Biochemist: The site on this bacterial CYTH domain-containing protein mixes charged, polar and nonpolar side chains, largely on strands. How does a helical minibinder of 94 residues cover such a surface, when burying polar groups costs them their water?

The target sequence is: MGFEKWEPQPEFERFPASVTIVQSRLIRLPSPVASMLRLRGKSSANLYYDKKRKVIGIRALDRKEEGAAKIRQSGKSTSLHVPSFFRSYEIEIPGIKRFHCWYDEKERMAMIDISRPSPRGRPAGT

The starting binder is: SLERELRENLSNLAALRRHLEQVGVDVDPEVYELVERVFRIDPRAEDVIGSLNDITDSVLDTMDAETEEERREAREEAARRIAKLRRIAERRLQ

The two are predicted to dock like this:
Amino acid sequence: MGFEKWEPQPEFERFPASVTIVQSRLIRLPSPVASMLRLRGKSSANLYYDKKRKVIGIRALDRKEEGAAKIRQSGKSTSLHVPSFFRSYEIEIPGIKRFHCWYDEKERMAMIDISRPSPRGRPAGT
Amino acid sequence: SLERELRENLSNLAALRRHLEQVGVDVDPEVYELVERVFRIDPRAEDVIGSLNDITDSVLDTMDAETEEERREAREEAARRIAKLRRIAERRLQ
């Protein structure tokens, strides 16, 4: 028999869907995603960029630090307005794009893979 | 610098105009003119910037809506937030 056992693809894992980035300025997360990434309830974060992997790192801070990015919280979303970060690393994201994200336990920070955008498909009701 | 902040805020405003058009929200062009005038006076107008971010959230809600009812509600919220933005800009230009 030439059958191969089907294994679930990575997109079937139970990670939250995606993070939205608006024109290299705004990083927006639905509240469930922000909670999974441990960004809910925080007011500031340090930002990191791995140029080789094209991964943005966000590490929330327990207290405000000078120079840290501000995290804005609303009932439906968590957001960071950080055009200078995108400019510093020459990251160009035209329009509105969505990207896969996860929380990295080893680095203790949220990770956003901007190497390829996700298809748009997160239902507004989730 | 203030010149850089002005350029960035005007670019963001132009992008928001395109996004509102993409989701079918009709905006009186005077609103954009008022906001631009505010930024030329105060490139760091935090109340205006915050209002623009709120409007962007409504654009995203419109794009993500699953039903026509949800989409209509999101467009109506965008319209209300645009009216608020206009009031903020007018107050600053008094």
């Amino acid at each position: 028999m030439g059958f191969e056992k089907w294994e679930p693809q990575p997109e079937f894992e139970r990670f939250p869907a995606s993070v939205t980035i608006v024109q290299s300025r705004l990083i927006r997360l639905p509240s469930p995603v922000a909670s999974m990434l441990r960004l809910r309830g925080k007011s500031s974060a340090n930002l990191y960029y791995d140029k080789k992997r094209k991964v943005i790192g966000i590490r929330a801070l327990d207290r405000k630090e000078e120079g840290a990015a501000k995290i804005r919280q609303s009932g439906k979303s968590t957001s960071l307005h950080v055009p200078s970060f995108f400019r510093s690393y020459e990251i160009e994201i035209p329009g509105i794009k969505r990207f896969h994200c996860w929380y990295d336990e080893k680095e203790r920070m949220a990770m956003i893979d901007i190497s390829r955008p996700s298809p748009r498909g997160r239902p507004a009701g989730t | 610098s203030l010149e850089r902040e002005l350029r960035e805020n005007l670019s963001n405003l132009a992008a928001l105009r395109r996004h509102l058009e993409q989701v079918g929200v009709d905006v009186d062009p005077e609103v954009y003119e008022l906001v631009e005038r505010v930024f030329r006076i105060d490139p760091r107008a935090e109340d205006v910037i915050g209002s623009l971010n709120d409007i962007t959230d409504s654009v995203l809600d419109t794009m993500d809506a699953e039903t026509e009812e949800e989409r209509r509600e999101a467009r109506e919220e965008a319209a209300r937030r645009i009216a608020k933005l206009r009031r903020i800009a007018e107050r600053r230009l008094q």

Structural biologist: We can compare each variant with the parent sequence, meaning the best design so far. All structures and effects on binding here are computed predictions, not measurements.

Biochemist: What does D64K/E66M do to the binder?

Structural biologist: Asp64, on helix 3, forms salt bridges with target Arg98 and Arg120, while Glu66, in a loop, grazes target Gly125. The pair is predicted to weaken binding greatly. No reliable pose emerges, but lysine would plausibly be repelled by those arginines.

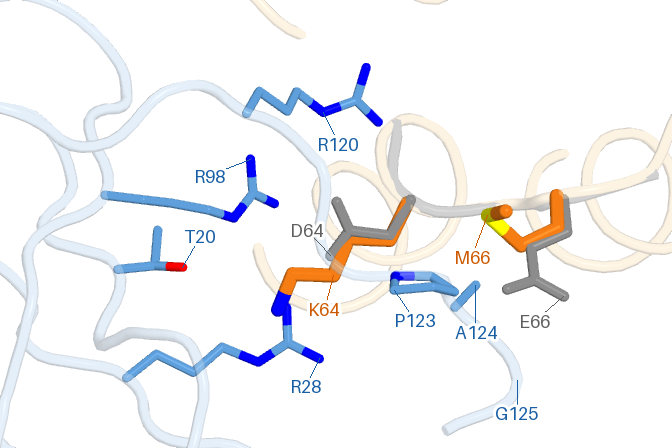
D64K/E66M is laid onto the parent's pose near target Arg98, Arg120 and Gly125, with old side chains gray, new ones orange and target residues blue. In every panel, a dashed line is a polar contact in that particular model; a bond that most other predictions lack is treated as absent in the text.

Biochemist: And M63S/D64N?

Structural biologist: This changes the same aspartate along with Met63, which has a backbone hydrogen bond to target Arg120. Predicted binding is much weaker, and the binder cannot be placed with confidence. Asparagine resembles aspartate without the charge, so lost attraction is a likely cause, though the serine may contribute.

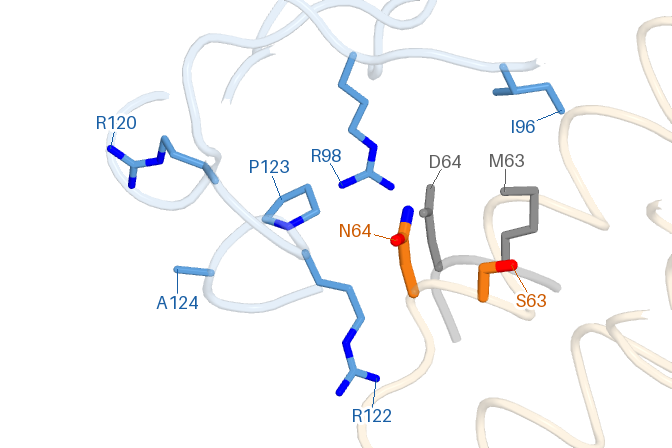
M63S/D64N is shown with target Ile96, Arg98 and Arg120.

Biochemist: What about L60V?

Structural biologist: Leu60, on helix 3, rests against target Thr20, Arg28 and Ile96. Binding is predicted to stay about the same. The shorter valine loses Ile96 but keeps Thr20 and Arg28, which apparently suffices.

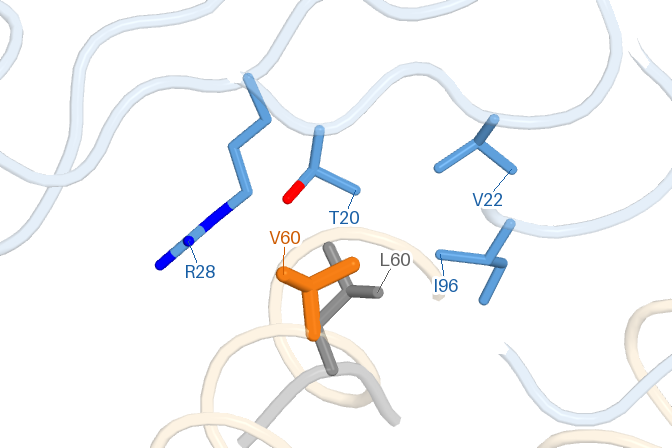
L60V is shown with target Thr20, Val22, Arg28 and Ile96.

Biochemist: How does E66A fare?

Structural biologist: Glu66 only brushes target Gly125, and replacing it leaves predicted binding essentially unchanged. Alanine makes no lasting contact, but there was probably little to lose. The starting design remains the parent sequence.

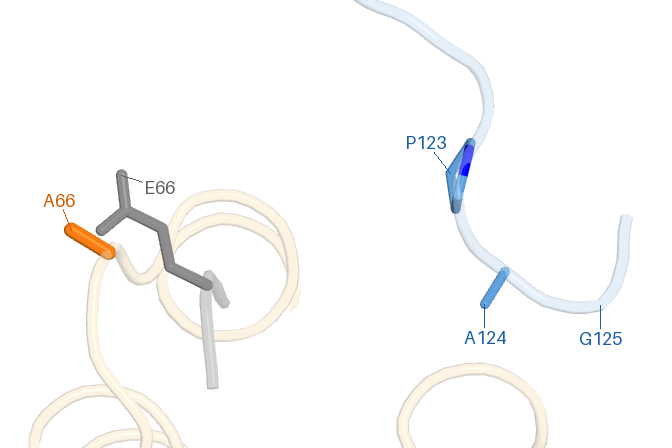
E66A is shown with target Pro123, Ala124 and Gly125.

Biochemist: What happens with A15F/G50A?

Structural biologist: Ala15, on helix 1, just reaches target Gln23, and Gly50, on helix 3, just reaches target Arg72. Together the substitutions are predicted to strengthen binding greatly, and both enter the parent sequence. Phe15 lies against target Val22, Gln23, Gly95 and Ile96, while Ala50 still only grazes Arg72. The pose shifts, with binder Asp57 gaining a hydrogen bond to target Ser77 and binder His19 leaving Ile96. Covering a largely nonpolar patch could explain the gain, but this variant cannot apportion the credit.

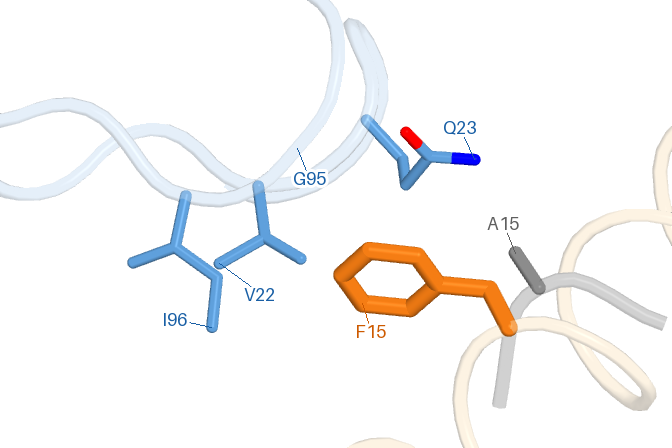
A15F is shown with target Val22, Gln23, Gly95 and Ile96.

Biochemist: And F15A, with Ala50 left in place?

Structural biologist: Taking the ring off that patch is predicted to weaken binding. Alanine has only a light contact with target Gln23. Binder His19 returns to target Ile96, but binder Met63 leaves it, and binder Asn9 loses a hydrogen bond to target Arg25. This isolates a contribution from Phe15, probably through burial of nonpolar surface.

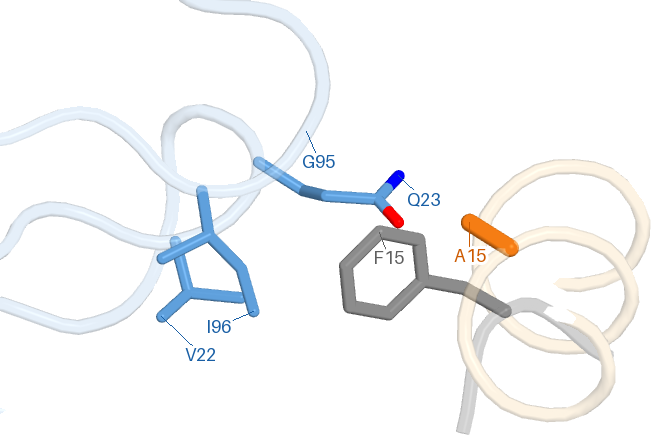
F15A is shown with target Val22, Gln23, Gly95 and Ile96.

Biochemist: What does R4E/D64E give?

Structural biologist: Arg4, on helix 1, lies against target Arg87 despite their like charges, and Asp64 now pairs with target Arg98. The prediction is weaker binding. Glu4 scarcely meets Arg87, although Glu64 bridges to target Arg28 and Arg98, and binder Glu8 gains a backbone hydrogen bond to target Arg25. Arginines can stack, so lost packing may outweigh better charge matching, but the contacts do not settle the cause.

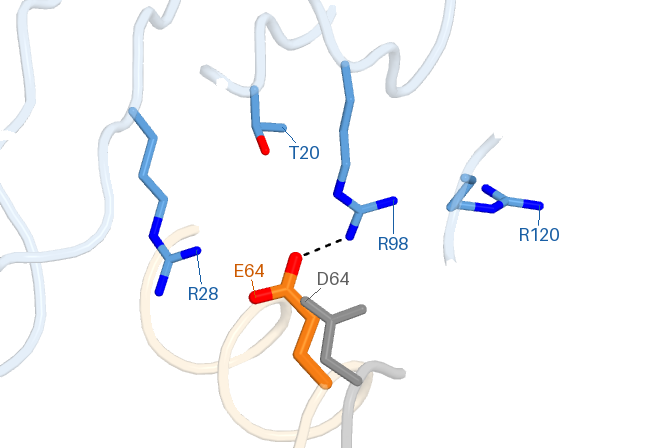
D64E is shown with target Arg28, Arg98 and Arg120.

Biochemist: And D61A/D64L?

Structural biologist: On helix 3, Asp61 pairs with target Arg28 and Asp64 with target Arg98. Replacing both is predicted to weaken binding sharply. Ala61 has no stable contact, and Leu64 only skims target Arg120 and Arg122. The binder shifts, and its Ile49 stops packing against target His81. The two acids probably help hold this end of the helix in place.

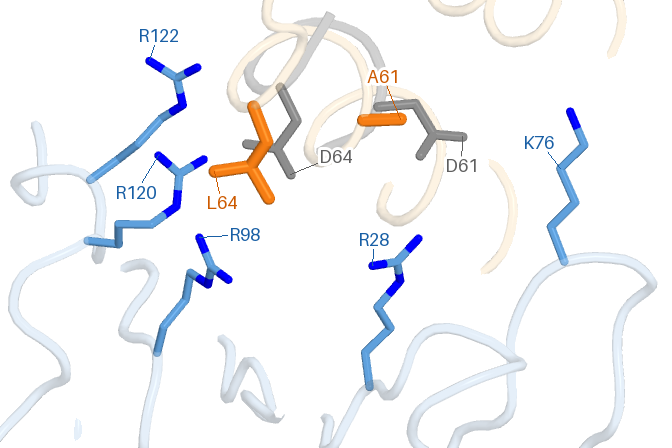
D61A/D64L is shown with target Arg28, Arg98, Arg120 and Arg122.

Biochemist: How about F15N?

Structural biologist: Phe15 covers target Val22, Gln23, Gly95 and Ile96, and with asparagine there, modelled binding is far weaker. Asn15 hydrogen-bonds to Gln23, while binder His19 and Glu66 gain packing against target Ile96 and Arg122, respectively. These additions seem a poor exchange for a broad nonpolar ring.

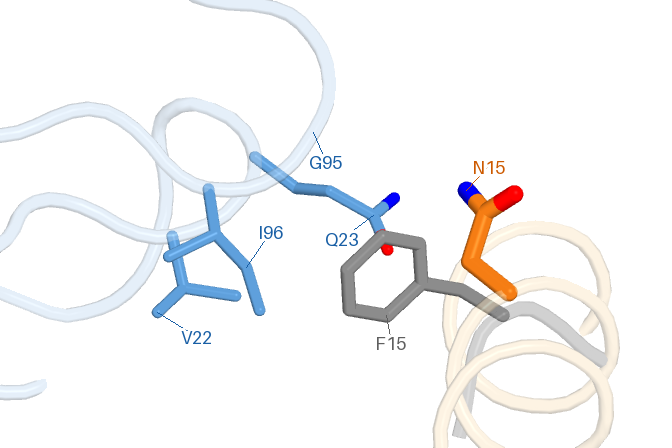
F15N is shown with target Val22, Gln23, Gly95 and Ile96.

Biochemist: What is the effect of E8D?

Structural biologist: Glu8, on helix 1, forms a salt bridge with target Arg87. Shortening it is predicted to weaken binding. Asp8 keeps the bridge, so the contacts offer no explanation, though glutamate's extra methylene may allow better geometry.

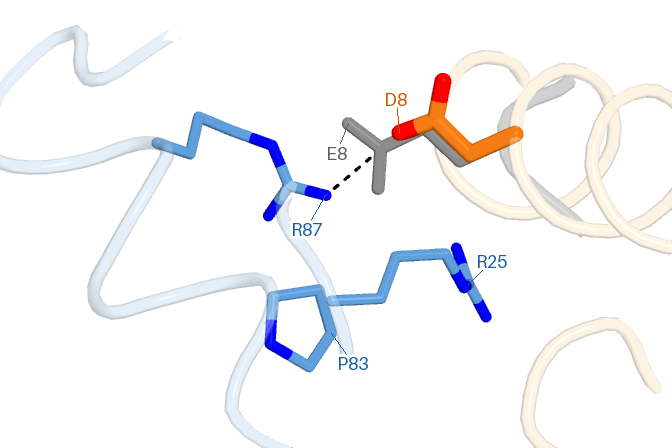
E8D is shown with target Arg25, Pro83 and Arg87.

Biochemist: And D57L?

Structural biologist: Asp57, on helix 3, has a salt bridge to target Arg28 and a hydrogen bond to target Ser77. Leucine is predicted to strengthen binding greatly, and it joins Phe15 and Ala50 in the parent sequence. It nestles against target Arg28, Ser77 and Ser79. Arginine has a hydrocarbon stem as well as a charged tip, and leucine may cover this surface without the cost of dehydrating a carboxylate. Nearby binder acids can still satisfy the charge.

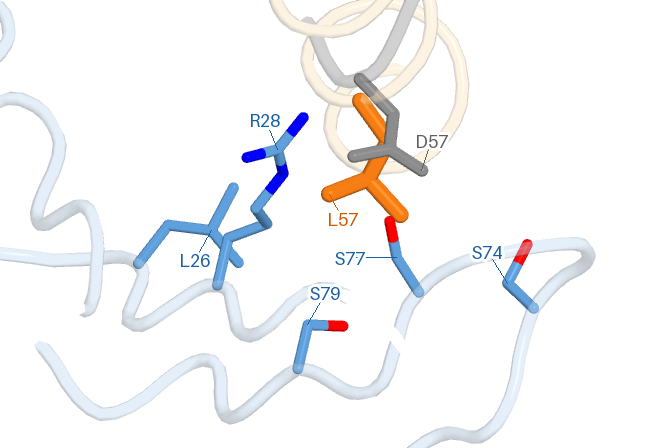
D57L is shown with target Leu26, Arg28, Ser77 and Ser79.

Biochemist: What follows from E8K/L60E?

Structural biologist: Glu8 pairs with target Arg87, and Leu60 sits among target Thr20, Val22, Arg28 and Ile96. Predicted binding weakens drastically, with no trustworthy pose to inspect. Lysine may repel Arg87, and glutamate may bury a charge in a largely nonpolar spot. Either could be responsible.

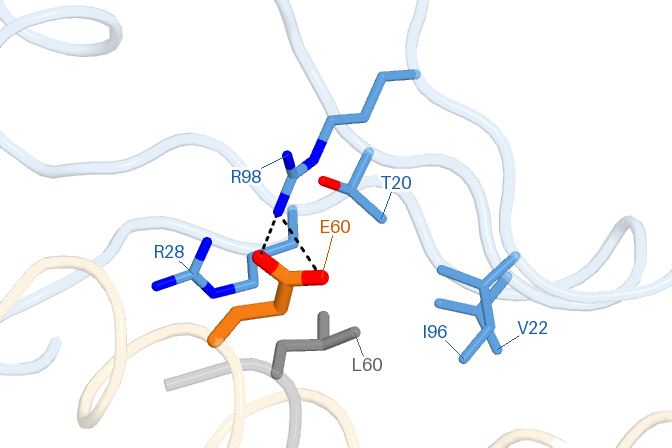
L60E is shown with target Thr20, Val22, Arg28 and Ile96.

Biochemist: And I49H/D54G?

Structural biologist: Both are on helix 3. Ile49 lightly contacts target His81, while Asp54 forms a salt bridge with target Arg72 and a hydrogen bond with target Ser74. This variant is expected to bind more weakly. His49 grazes target Arg25, Gly54 has no regular partner, and binder Leu57 loses its packing with target Ser77. Losing the aspartate's interactions is a plausible cause, and glycine may loosen the helix, but histidine's share is unknown.

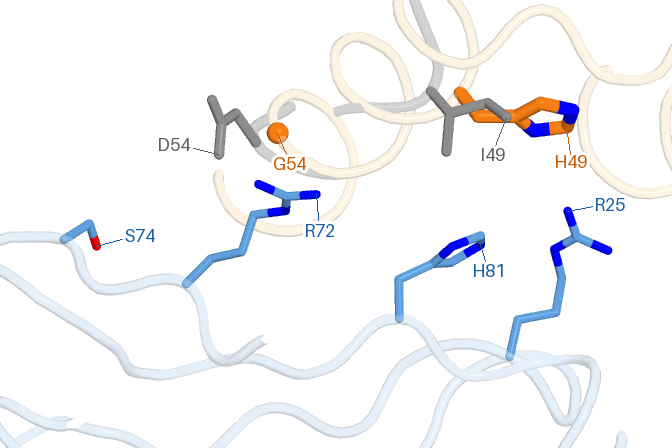
I49H/D54G is shown with target Arg25, Arg72, Ser74 and His81.

Biochemist: What does L60V do in this parent sequence?

Structural biologist: Leu60 here contacts target Thr20, Val22, Arg28 and Ile96. Again the prediction shows no appreciable change in binding, so leucine stays. Valine keeps only Thr20 and Arg28, perhaps tolerably because binder Phe15 also covers Val22 and Ile96, although valine was tolerated before that ring arrived.

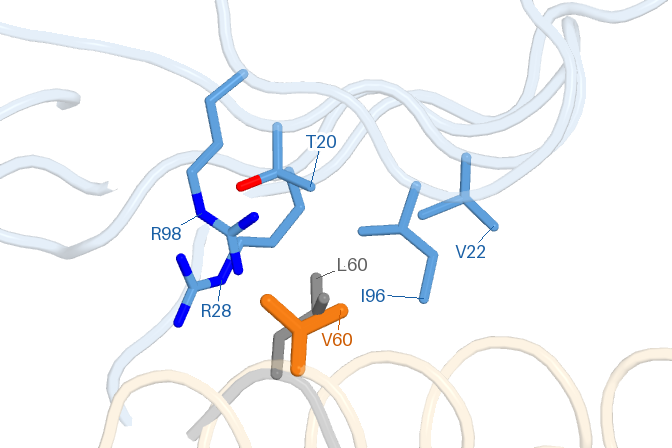
L60V is shown with target Thr20, Val22, Arg28, Ile96 and Arg98.

Biochemist: How does D64M/E66D compare?

Structural biologist: Asp64 now bridges to target Arg28 and Arg98, and Glu66 to target Arg122. The substitutions are predicted to weaken binding. Met64 makes only glancing contacts with those arginines and target Thr20, and Asp66 has no persistent contact. The missing salt bridges are the likely reason.

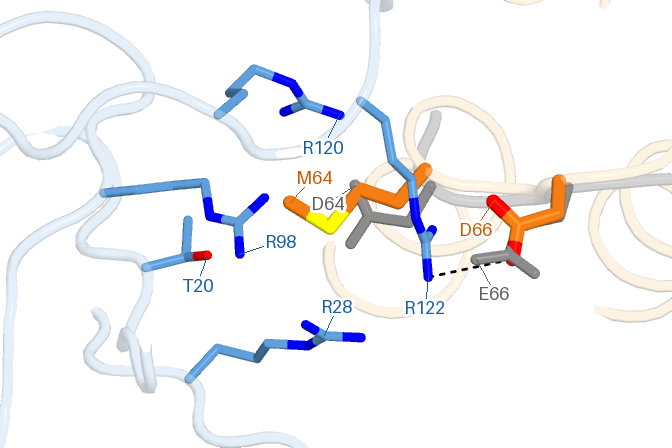
D64M/E66D is shown with target Arg28, Arg98 and Arg122.

Biochemist: And R4E/L57A?

Structural biologist: Arg4 leans on target Arg87, and Leu57 on target Arg28, Ser77 and Ser79. Computed binding is much weaker. Glu4 has no steady partner, and Ala57 hardly reaches Arg28 and Ser77. Both positions lose packing, so both may contribute.

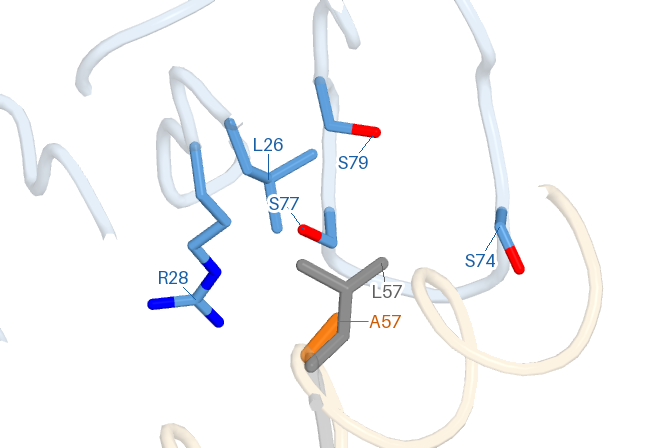
L57A is shown with target Arg28, Ser77 and Ser79.

Biochemist: What about R4Y/I49W?

Structural biologist: Arg4 lies against target Arg87, and Ile49 brushes target His81. The aromatic pair is predicted to weaken binding. Tyr4 packs against and hydrogen-bonds to Arg87, and Trp49 settles against His81, but binder Glu8 loses its salt bridge to Arg87. The new contacts may come at the expense of a more valuable one.

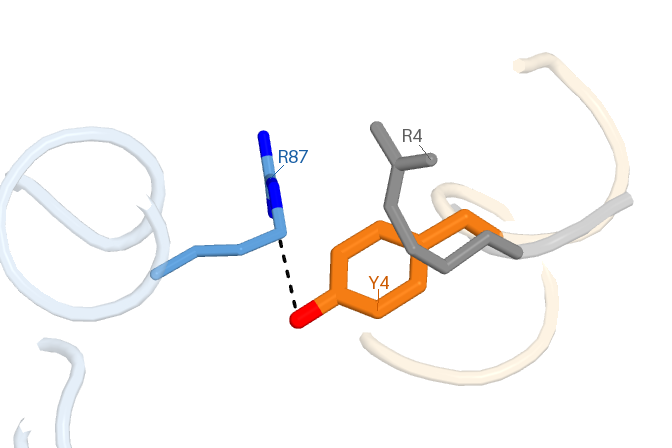
R4Y is shown with target Arg87.

Biochemist: Which design comes out best overall?

Structural biologist: The one carrying A15F/G50A/D57L, which has a confidently modelled interface and is predicted to bind far more strongly than the start.

Its sequence is: SLERELRENLSNLAFLRRHLEQVGVDVDPEVYELVERVFRIDPRAEDVIASLNDITLSVLDTMDAETEEERREAREEAARRIAKLRRIAERRLQ

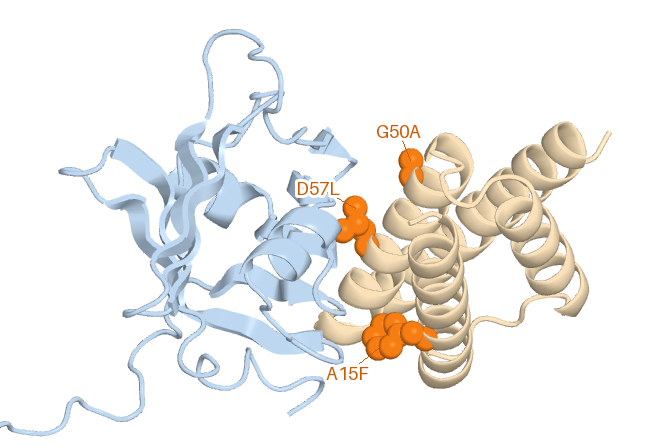
The whole final complex is shown with the target pale blue, the binder pale orange and the side chains that differ from the start as orange spheres.

Biochemist: So what does this target want from a binder?

Structural biologist: The predictions favor nonpolar packing flanked by acids. The clearest evidence is for a large nonpolar side chain, phenylalanine, at binder position 15, over target Val22 and Ile96, and for leucine at 57, against target Arg28, Ser77 and Ser79. Binder position 60 accepts leucine or valine.

Around these, they favor binder Glu8 facing target Arg87, Asp54 facing target Arg72, Asp61 facing target Arg28, and Asp64 between target Arg28 and Arg98. Support for those aspartates, and for keeping binder Arg4, comes only from paired substitutions.

They disfavor a small or polar residue at binder position 15, a shorter acid at 8 and, less certainly, a charge at 60 or lysine facing the target's arginines. Charge matching alone is a poor guide, since beside target Arg28 a leucine is predicted to serve better than a salt-bridged aspartate.